# Nanobody edits at the surface of a DUF4252 domain-containing protein

The surface covered by the starting nanobody (VHH) comprised an exposed strand, the loop preceding it and nearby hydrophobic side chains. It belonged to a DUF4252 domain-containing protein from Apibacter adventoris. All structures and binding outcomes described here were computed rather than measured.

Target sequence: MNRKCLLLTLFLLGFIISGYSQDKLFDKFAHKNEVTSISVSKFLLKMIPDFDKQGIYISKVSDKIESAQMLYTSDKSLAKRMKKQTNKYATNKDYEAVFNRTHDTFSPSTFIKKDPDNKQYIDQTILFFDKGNHFFLIRIDGDNLTLEDVKNLLNK

Starting binder sequence: QVQLQESGGGLVQPGGSLRLSCAASGRTVRIEAMSWFRQAPGKEREFVATALANNGLTFYADSVQGRFTVSRDNAKNTVYLQMNSLKPEDTAVYYCAIDASDSSGRQFIYWGQGTQVTVSS

Modelled complex:
């Protein structure tokens, strides 16, 4: 490997790393002892149809999902902080709120980021979901997801 | 690196029970979840059950709900699958999997070698 190839390689790696430094919300909470963090690849999503039983119906759109990350906690005070930080993060990063009357009582729990080059499609969905004393923050990275697909994530 | 060793498979009559074990050994990362998957001949590998690390919250495939119970022994880094009311369609190689993370938040999946479960008269 000559000097010019090495320098180009290092430059590209630095650029790629710089371009990936944007989802601090999940990283903030994933390290906490009270939080379980699970990342699910496209391959694994096809093997886990039973996420649907927790009230998130990923199987309806699994062919359009590239990856997902789930943070789970049973700690109510931590969950309240997670939801507050999610709303703040989504506002500061130009996500759009999607209200679900079945799940939303006082503030939105679902946020989408549209594909900047094709605004009929959604690149990412962030969901805050609770069931009893179980609290979930979920990020879904999609390809060609529509608003209808996002609504189907929340409906049986 | 983490190594997984499944045990407890075997031949059992319909309606019978088996208990699978999966012990994790080697240098530890933070374990996020311990799971069971299975693969029957000619079929794709499919999810069976998972236990989350923090509080033992569990998830089950529809086909095993109410018959199988996943549990963990955190002191031994071992996950169990209690399989009751076994049916011929439960015949498969059962795989243990661990979803783990490092200190930078990067996540990894480790797979065991599998243990055969055969349900036949």
């Amino acid at each position: 490997m000559n000097r010019k190839c090495l320098l180009l390689t290092l430059f590209l790696l630095g650029f790629i790393i710089s371009g990936y430094s944007q989802d601090k919300l999940f990283d903030k909470f994933a390290h906490k002892n009270e939080v379980t963090s699970i990342s699910v690849s496209k391959f694994l999503l096809k093997m886990i149809p039973d996420f649907d039983k927790q009230g998130i119906y990923i199987s309806k759109v699994s062919d359009k999902i590239e990856s997902a990350q789930m943070l789970y906690t049973s700690d109510k005070s931590l969950a309240k902080r997670m939801k507050k930080q999610t709303n703040k993060y989504a506002t500061n990063k130009d996500y759009e709120a999607v209200f679900n009357r079945t799940h939303d009582t006082f503030s939105p729990s679902t946020f989408i980021k549209k594909d900047p080059d094709n605004k009929q499609y959604i690149d990412q969905t962030i969901l805050f979901f609770d069931k009893g004393n179980h609290f979930f923050l979920i990020r879904i990275d999609g390809d060609n997801l529509t608003l209808e697909d996002v609504k189907n994530l929340l409906n049986k | 690196q983490v190594q997984l060793q499944e045990s407890g498979g075997g031949l059992v009559q319909p309606g019978g029970s088996l208990r699978l074990s999966c012990a994790a050994s080697g240098r530890t990362v933070r374990i996020e979840a311990m799971s069971w998957f299975r693969q029957a001949p000619g079929k794709e590998r499919e999810f069976v059950a998972t236990a989350l690390a923090n509080n033992g919250l569990t998830f089950y495939a529809d086909s095993v709900q109410g018959r199988f119970t996943v549990s963990r022994d955190n002191a031994k880094n071992t996950v169990y699958l209690q399989m009751n009311s076994l049916k011929p369609e439960d015949t498969a190689v059962y795989y243990c999997a661990i979803d783990a993370s490092d200190s930078s938040g990067r996540q990894f999946i480790y797979w065991g070698q599998g243990t055969q479960v055969t349900v036949s008269s």

Numbering ran sequentially along each chain, without an antibody scheme. Binder Arg30 hydrogen-bonded to the target loop, while binder Glu32, Asn54 and Gln107 bonded along the strand from Thr36 to Ser39. Binder Leu52 and Leu57 rested against target Tyr72, and the framework reached target Met47, Ile48 and Lys53. Each mutant was made from, and compared with, the running best, initially this design.

## 1. Leu57Phe and Phe59Ile

The mutant combining Leu57Phe and Phe59Ile in CDR2 showed a predicted loss. Binder Leu57 had packed against target Tyr72, His134 and Phe136, whereas Phe59 had only grazed target Gln54 and Phe136. The mutant could not be placed with confidence. A rigid ring at 57 may have crowded its aromatic neighbours, but neither edit was isolated.

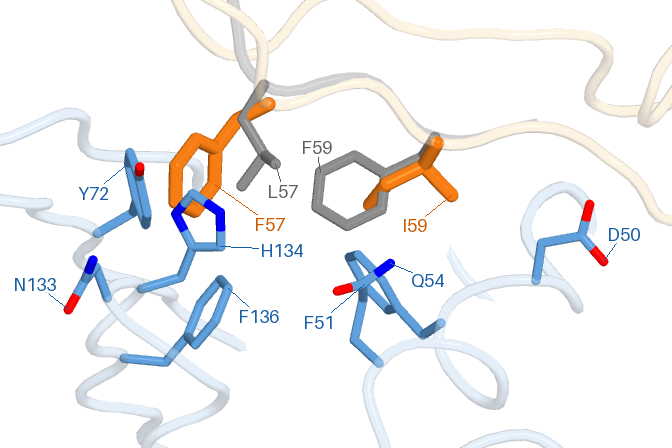
Leu57Phe and Phe59Ile are laid onto the earlier pose near target Gln54, Tyr72, His134 and Phe136, with old side chains gray, new ones orange and target residues blue. Dashes in these pictures mark polar contacts in a single prediction; the discussion ignores those that don't recur across predictions.

## 2. Asn54Trp and Gln107Phe

Computed binding went down sharply with Asn54Trp in CDR2 and Gln107Phe in CDR3. Binder Asn54 had hydrogen-bonded to target Glu34, Val35 and Thr36, and Gln107 to target Ser37 and Ser39. No reliable pose remained. Replacing both amides with rings probably dismantled these bonds, although each edit's share was unknown.

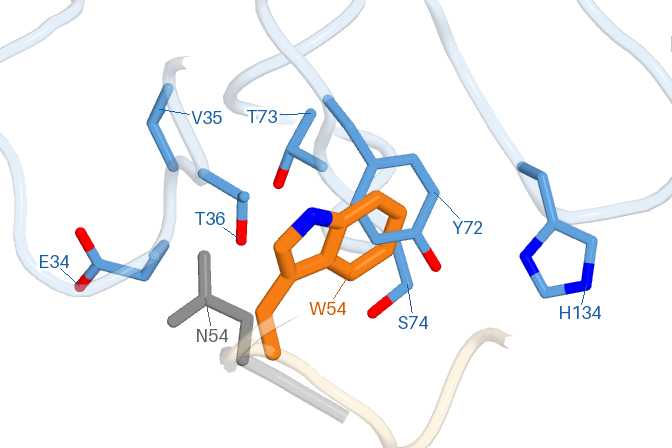
Asn54Trp is overlaid on the earlier pose beside target Glu34, Val35 and Thr36.

## 3. Asn55Gly and Gln107Tyr

Asn55Gly in CDR2 and Gln107Tyr in CDR3 together had a positive predicted effect. Binder Asn55 had bonded to and packed against target Tyr72; glycine merely brushed that area. Like the glutamine, Tyr107 hydrogen-bonded to target Ser37 and lay against Ser39. It lost the bonds to Ser39 but added one to Gln69 and paired its backbone with target Ser18 and Gly19.

Nearby, binder Phe108 gained packing on target Ile17, and binder Ile109 a backbone bond with target Ile16. Engaging this second strand plausibly explained the gain, though neither edit could be credited alone. Both were carried forward.

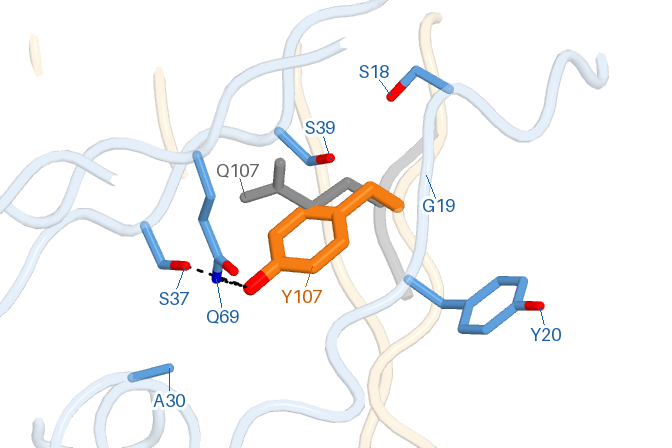
Gln107Tyr is shown among target Ser18, Gly19, Ser37, Ser39 and Gln69, with the old binder laid onto the new pose.

## 4. Leu57Asp

A large predicted loss followed Leu57Asp in CDR2. The leucine had sat against target Tyr72, His134 and Phe136, and with aspartate the binder's position became uncertain. Burying a short, charged side chain among these rings was probably costly.

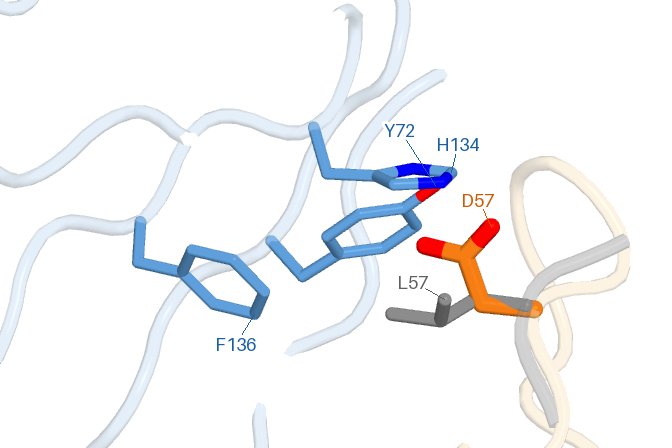
Leu57Asp is superimposed on the earlier pose next to target Tyr72, His134 and Phe136.

## 5. Tyr107Phe

With Tyr107Phe in CDR3, the predicted effect was strongly negative. The tyrosine had hydrogen-bonded to target Ser37 and Gln69, and phenylalanine yielded no dependable complex. Because only the hydroxyl was removed, packing alone seemed insufficient here. The original glutamine had also offered Ser37 a polar partner.

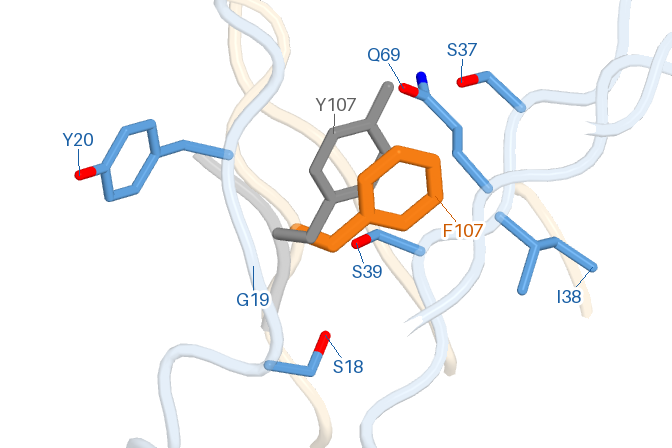
Tyr107Phe is laid onto the earlier pose near target Gly19, Ser37, Ser39 and Gln69.

## 6. Leu52Asn and Tyr107Thr

Pairing Leu52Asn in CDR2 with Tyr107Thr in CDR3 sent computed binding far down. Binder Leu52 had packed on target Thr36 and Tyr72, while Tyr107 had bridged two target strands. The mutant found no convincing placement. Asparagine may have been too polar and threonine too short to reach target Ser37 and Gln69, but these effects could not be separated.

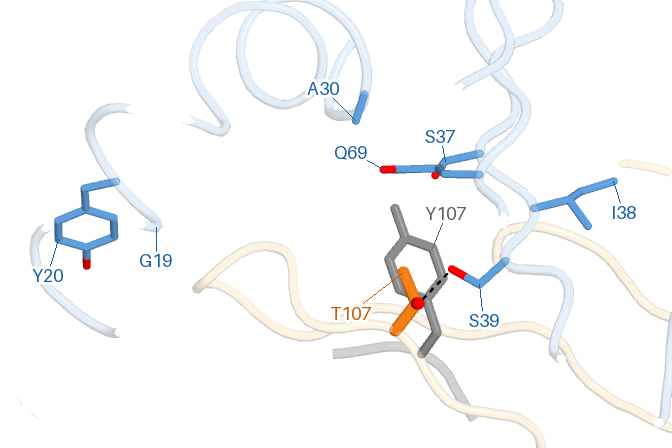
Tyr107Thr is shown with target Gly19, Ser37, Ser39 and Gln69.

## 7. Asn54Asp

Asn54Asp in CDR2 produced a large predicted loss. In the running best, Asn54 bonded to the backbone of target Asn33 and Val35 and to Thr36, and packed on Glu34. The mutant's pose was unresolved. Aspartate has a similar shape, so the likely causes were the lost hydrogen-bond donor and a negative charge beside target Glu34.

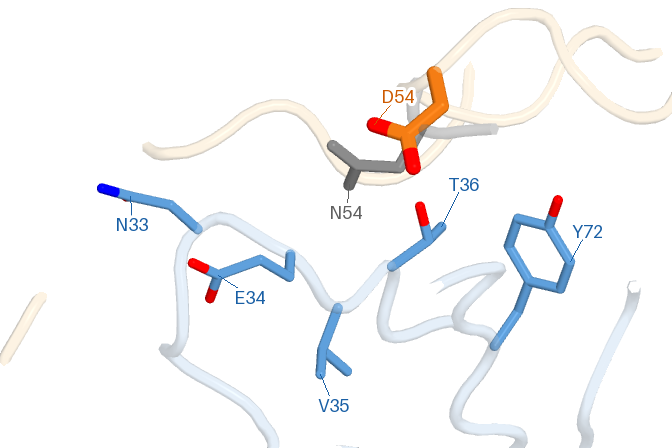
Asn54Asp is shown beside target Asn33, Glu34, Val35 and Thr36.

## 8. Ala33Tyr

The predicted effect of Ala33Tyr in CDR1 was negative. Alanine had scarcely reached target Ile38, whereas tyrosine packed against it, and binder Phe59 gained contact with target Pro49. These added contacts did not explain the loss; the large ring may have strained its surroundings.

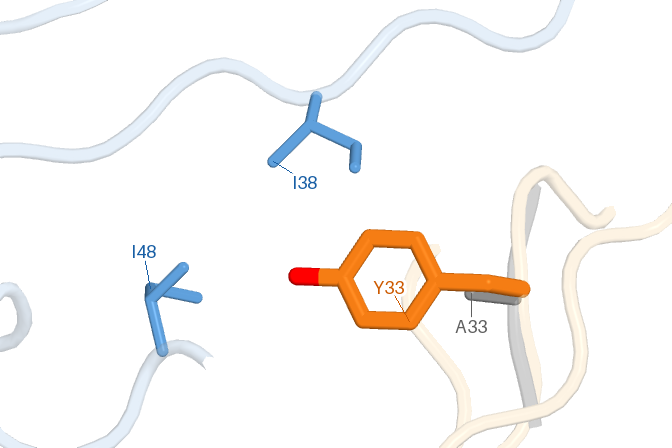
Ala33Tyr is shown near target Ile38 and Ile48.

## 9. Glu32Gln

Computed binding went up with Glu32Gln in CDR1. Both side chains packed on target Ser37 and bonded to its backbone. Elsewhere, binder Tyr107 added a bond to target Ser18 and packing on Tyr20, while binder Arg45 and Phe59 lost contact with target Met47 and Gln54, respectively. The unchanged local contacts offered no explanation, but a neutral amide may have been easier to bury than a carboxylate. The edit joined the running best.

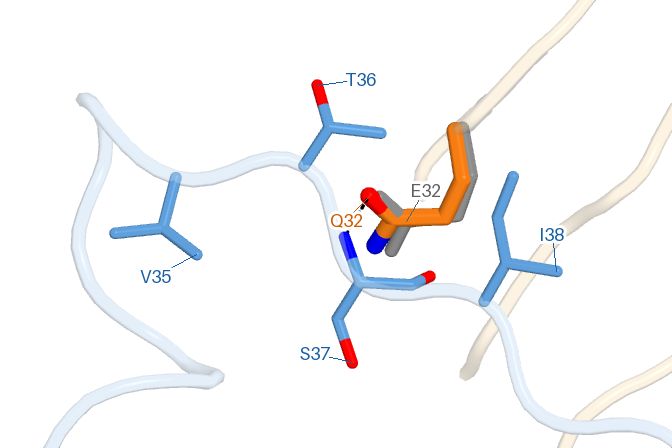
Glu32Gln is shown against the target stretch from Val35 to Ile38.

## 10. Tyr110Asn

Tyr110Asn in CDR3 left computed binding essentially unchanged. The tyrosine had rested on target Phe15, but asparagine held no lasting contact, and binder Ile109 lost its packing on target Ser18. These contacts therefore appeared dispensable. The running best kept Tyr110.

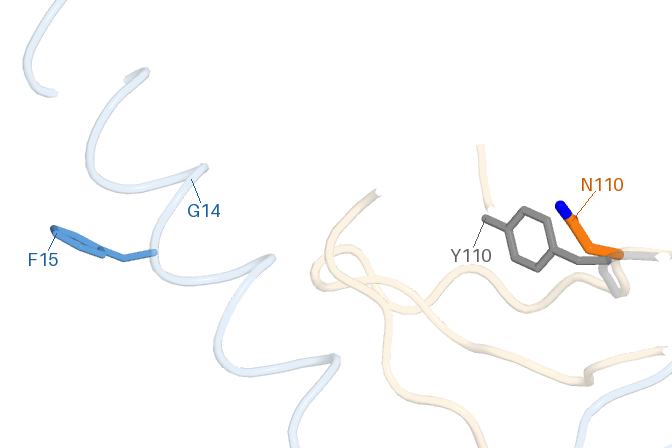
Tyr110Asn is shown beside target Gly14 and Phe15.

## 11. Gly105Gln

The predicted effect of Gly105Gln in CDR3 was neutral. Both residues made a backbone hydrogen bond with target Ser21, and binder Ile109 gained packing on target Ile16. A bond between main chains presumably depended little on this side chain. The edit was not retained.

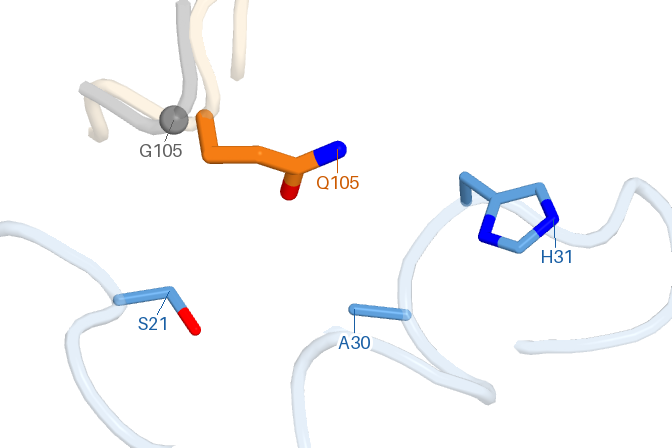
Gly105Gln is shown near target Ser21, Ala30 and His31.

## 12. Phe59Arg

Computed binding fell steeply with Phe59Arg in CDR2. By this stage, binder Phe59 packed against target Phe51 and Phe136. With arginine, no trustworthy arrangement emerged, probably because a flexible, charged side chain was a poor substitute for a ring in this nonpolar setting.

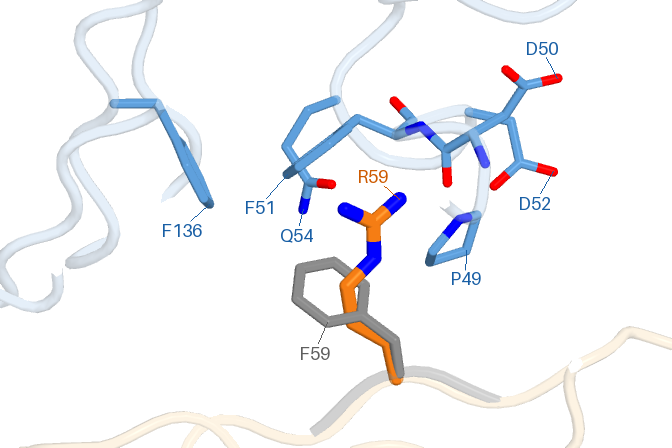
Phe59Arg is overlaid on the earlier pose near target Pro49, Phe51 and Phe136.

## 13. Asp99Trp

Asp99Trp in CDR3 brought a predicted gain. Aspartate had made only glancing contact with target Ile38, whereas tryptophan packed on both Ile38 and Val40. Binder framework residue Arg45 also gained contact with target Phe11. The indole probably covered a hydrophobic patch that a carboxylate suited poorly. This mutant became the running best.

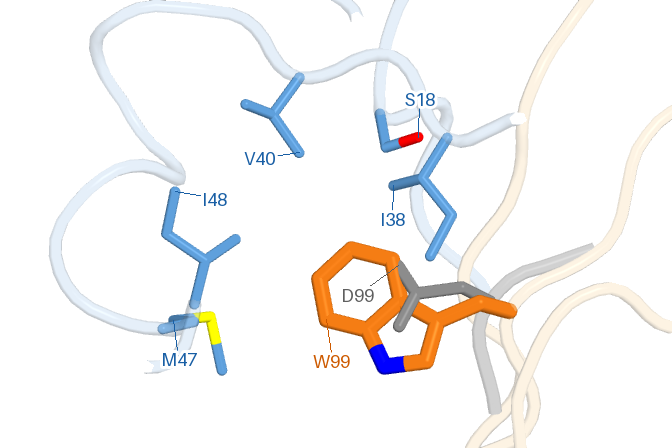
Asp99Trp is shown with target Ile38, Val40, Met47 and Ile48.

## 14. Ser103Pro

Ser103Pro in CDR3 made no appreciable difference to computed binding. Serine and proline each only skimmed target His31, suggesting a peripheral position that tolerated a stiffer backbone. Ser103 was kept.

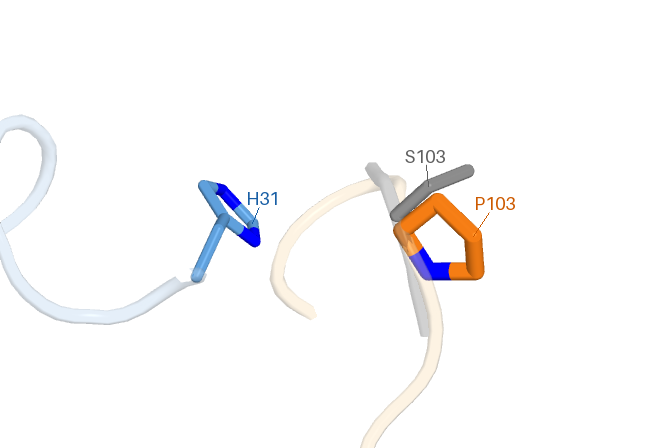
Ser103Pro is shown next to target His31.

## 15. Arg106Leu

Computed binding stayed about level with Arg106Leu in CDR3. Both residues packed on target Tyr20, which suggested that the contact needed an aliphatic surface more than a charge. The running best retained Arg106.

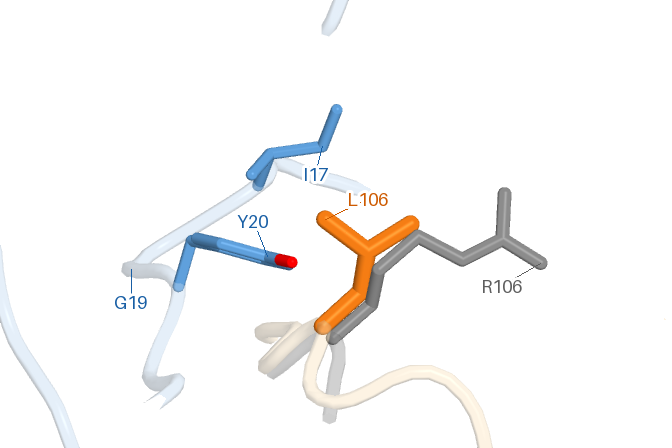
Arg106Leu is shown near target Ile17, Gly19 and Tyr20.

## The best design and the target's preferences

The best design overall was mutant 13, carrying Glu32Gln, Asn55Gly, Asp99Trp and Gln107Tyr. Its predicted binding was far better than that of the starting nanobody, and its interface was modelled with confidence.

Final binder sequence: QVQLQESGGGLVQPGGSLRLSCAASGRTVRIQAMSWFRQAPGKEREFVATALANGGLTFYADSVQGRFTVSRDNAKNTVYLQMNSLKPEDTAVYYCAIWASDSSGRYFIYWGQGTQVTVSS

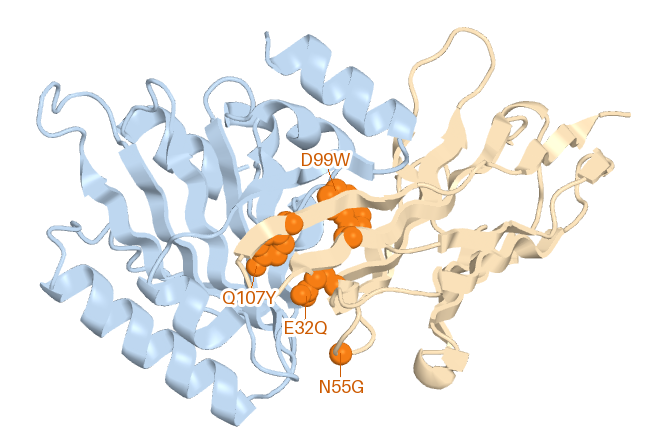
The final complex is shown with the target pale blue, the binder pale orange and side chains that differ from the start as orange spheres.

The predictions favored a binder that engaged two target strands, with CDR3 pairing along the backbone from Ile16 to Ser21 and polar side chains bonding to Thr36 and Ser37. Neutral amides were preferred at binder positions 32 and 54. Position 107 appeared to need a long side chain capable of hydrogen bonding, supplied here by tyrosine reaching target Ser37 and Gln69.

Around this polar core, the predictions favored hydrophobic cover: binder Leu57 against target Tyr72, His134 and Phe136, binder Phe59 against target Phe51, and binder Trp99 over target Ile38 and Val40. Binder Leu52 also contributed packing but was never tested alone. Positions 103, 105, 106 and 110 tolerated the edits tried. The changes to avoid, according to the predictions, were aspartate at 54 or 57, arginine at 59, removal of the Tyr107 hydroxyl, and a bulky tyrosine at 33 despite its extra contact.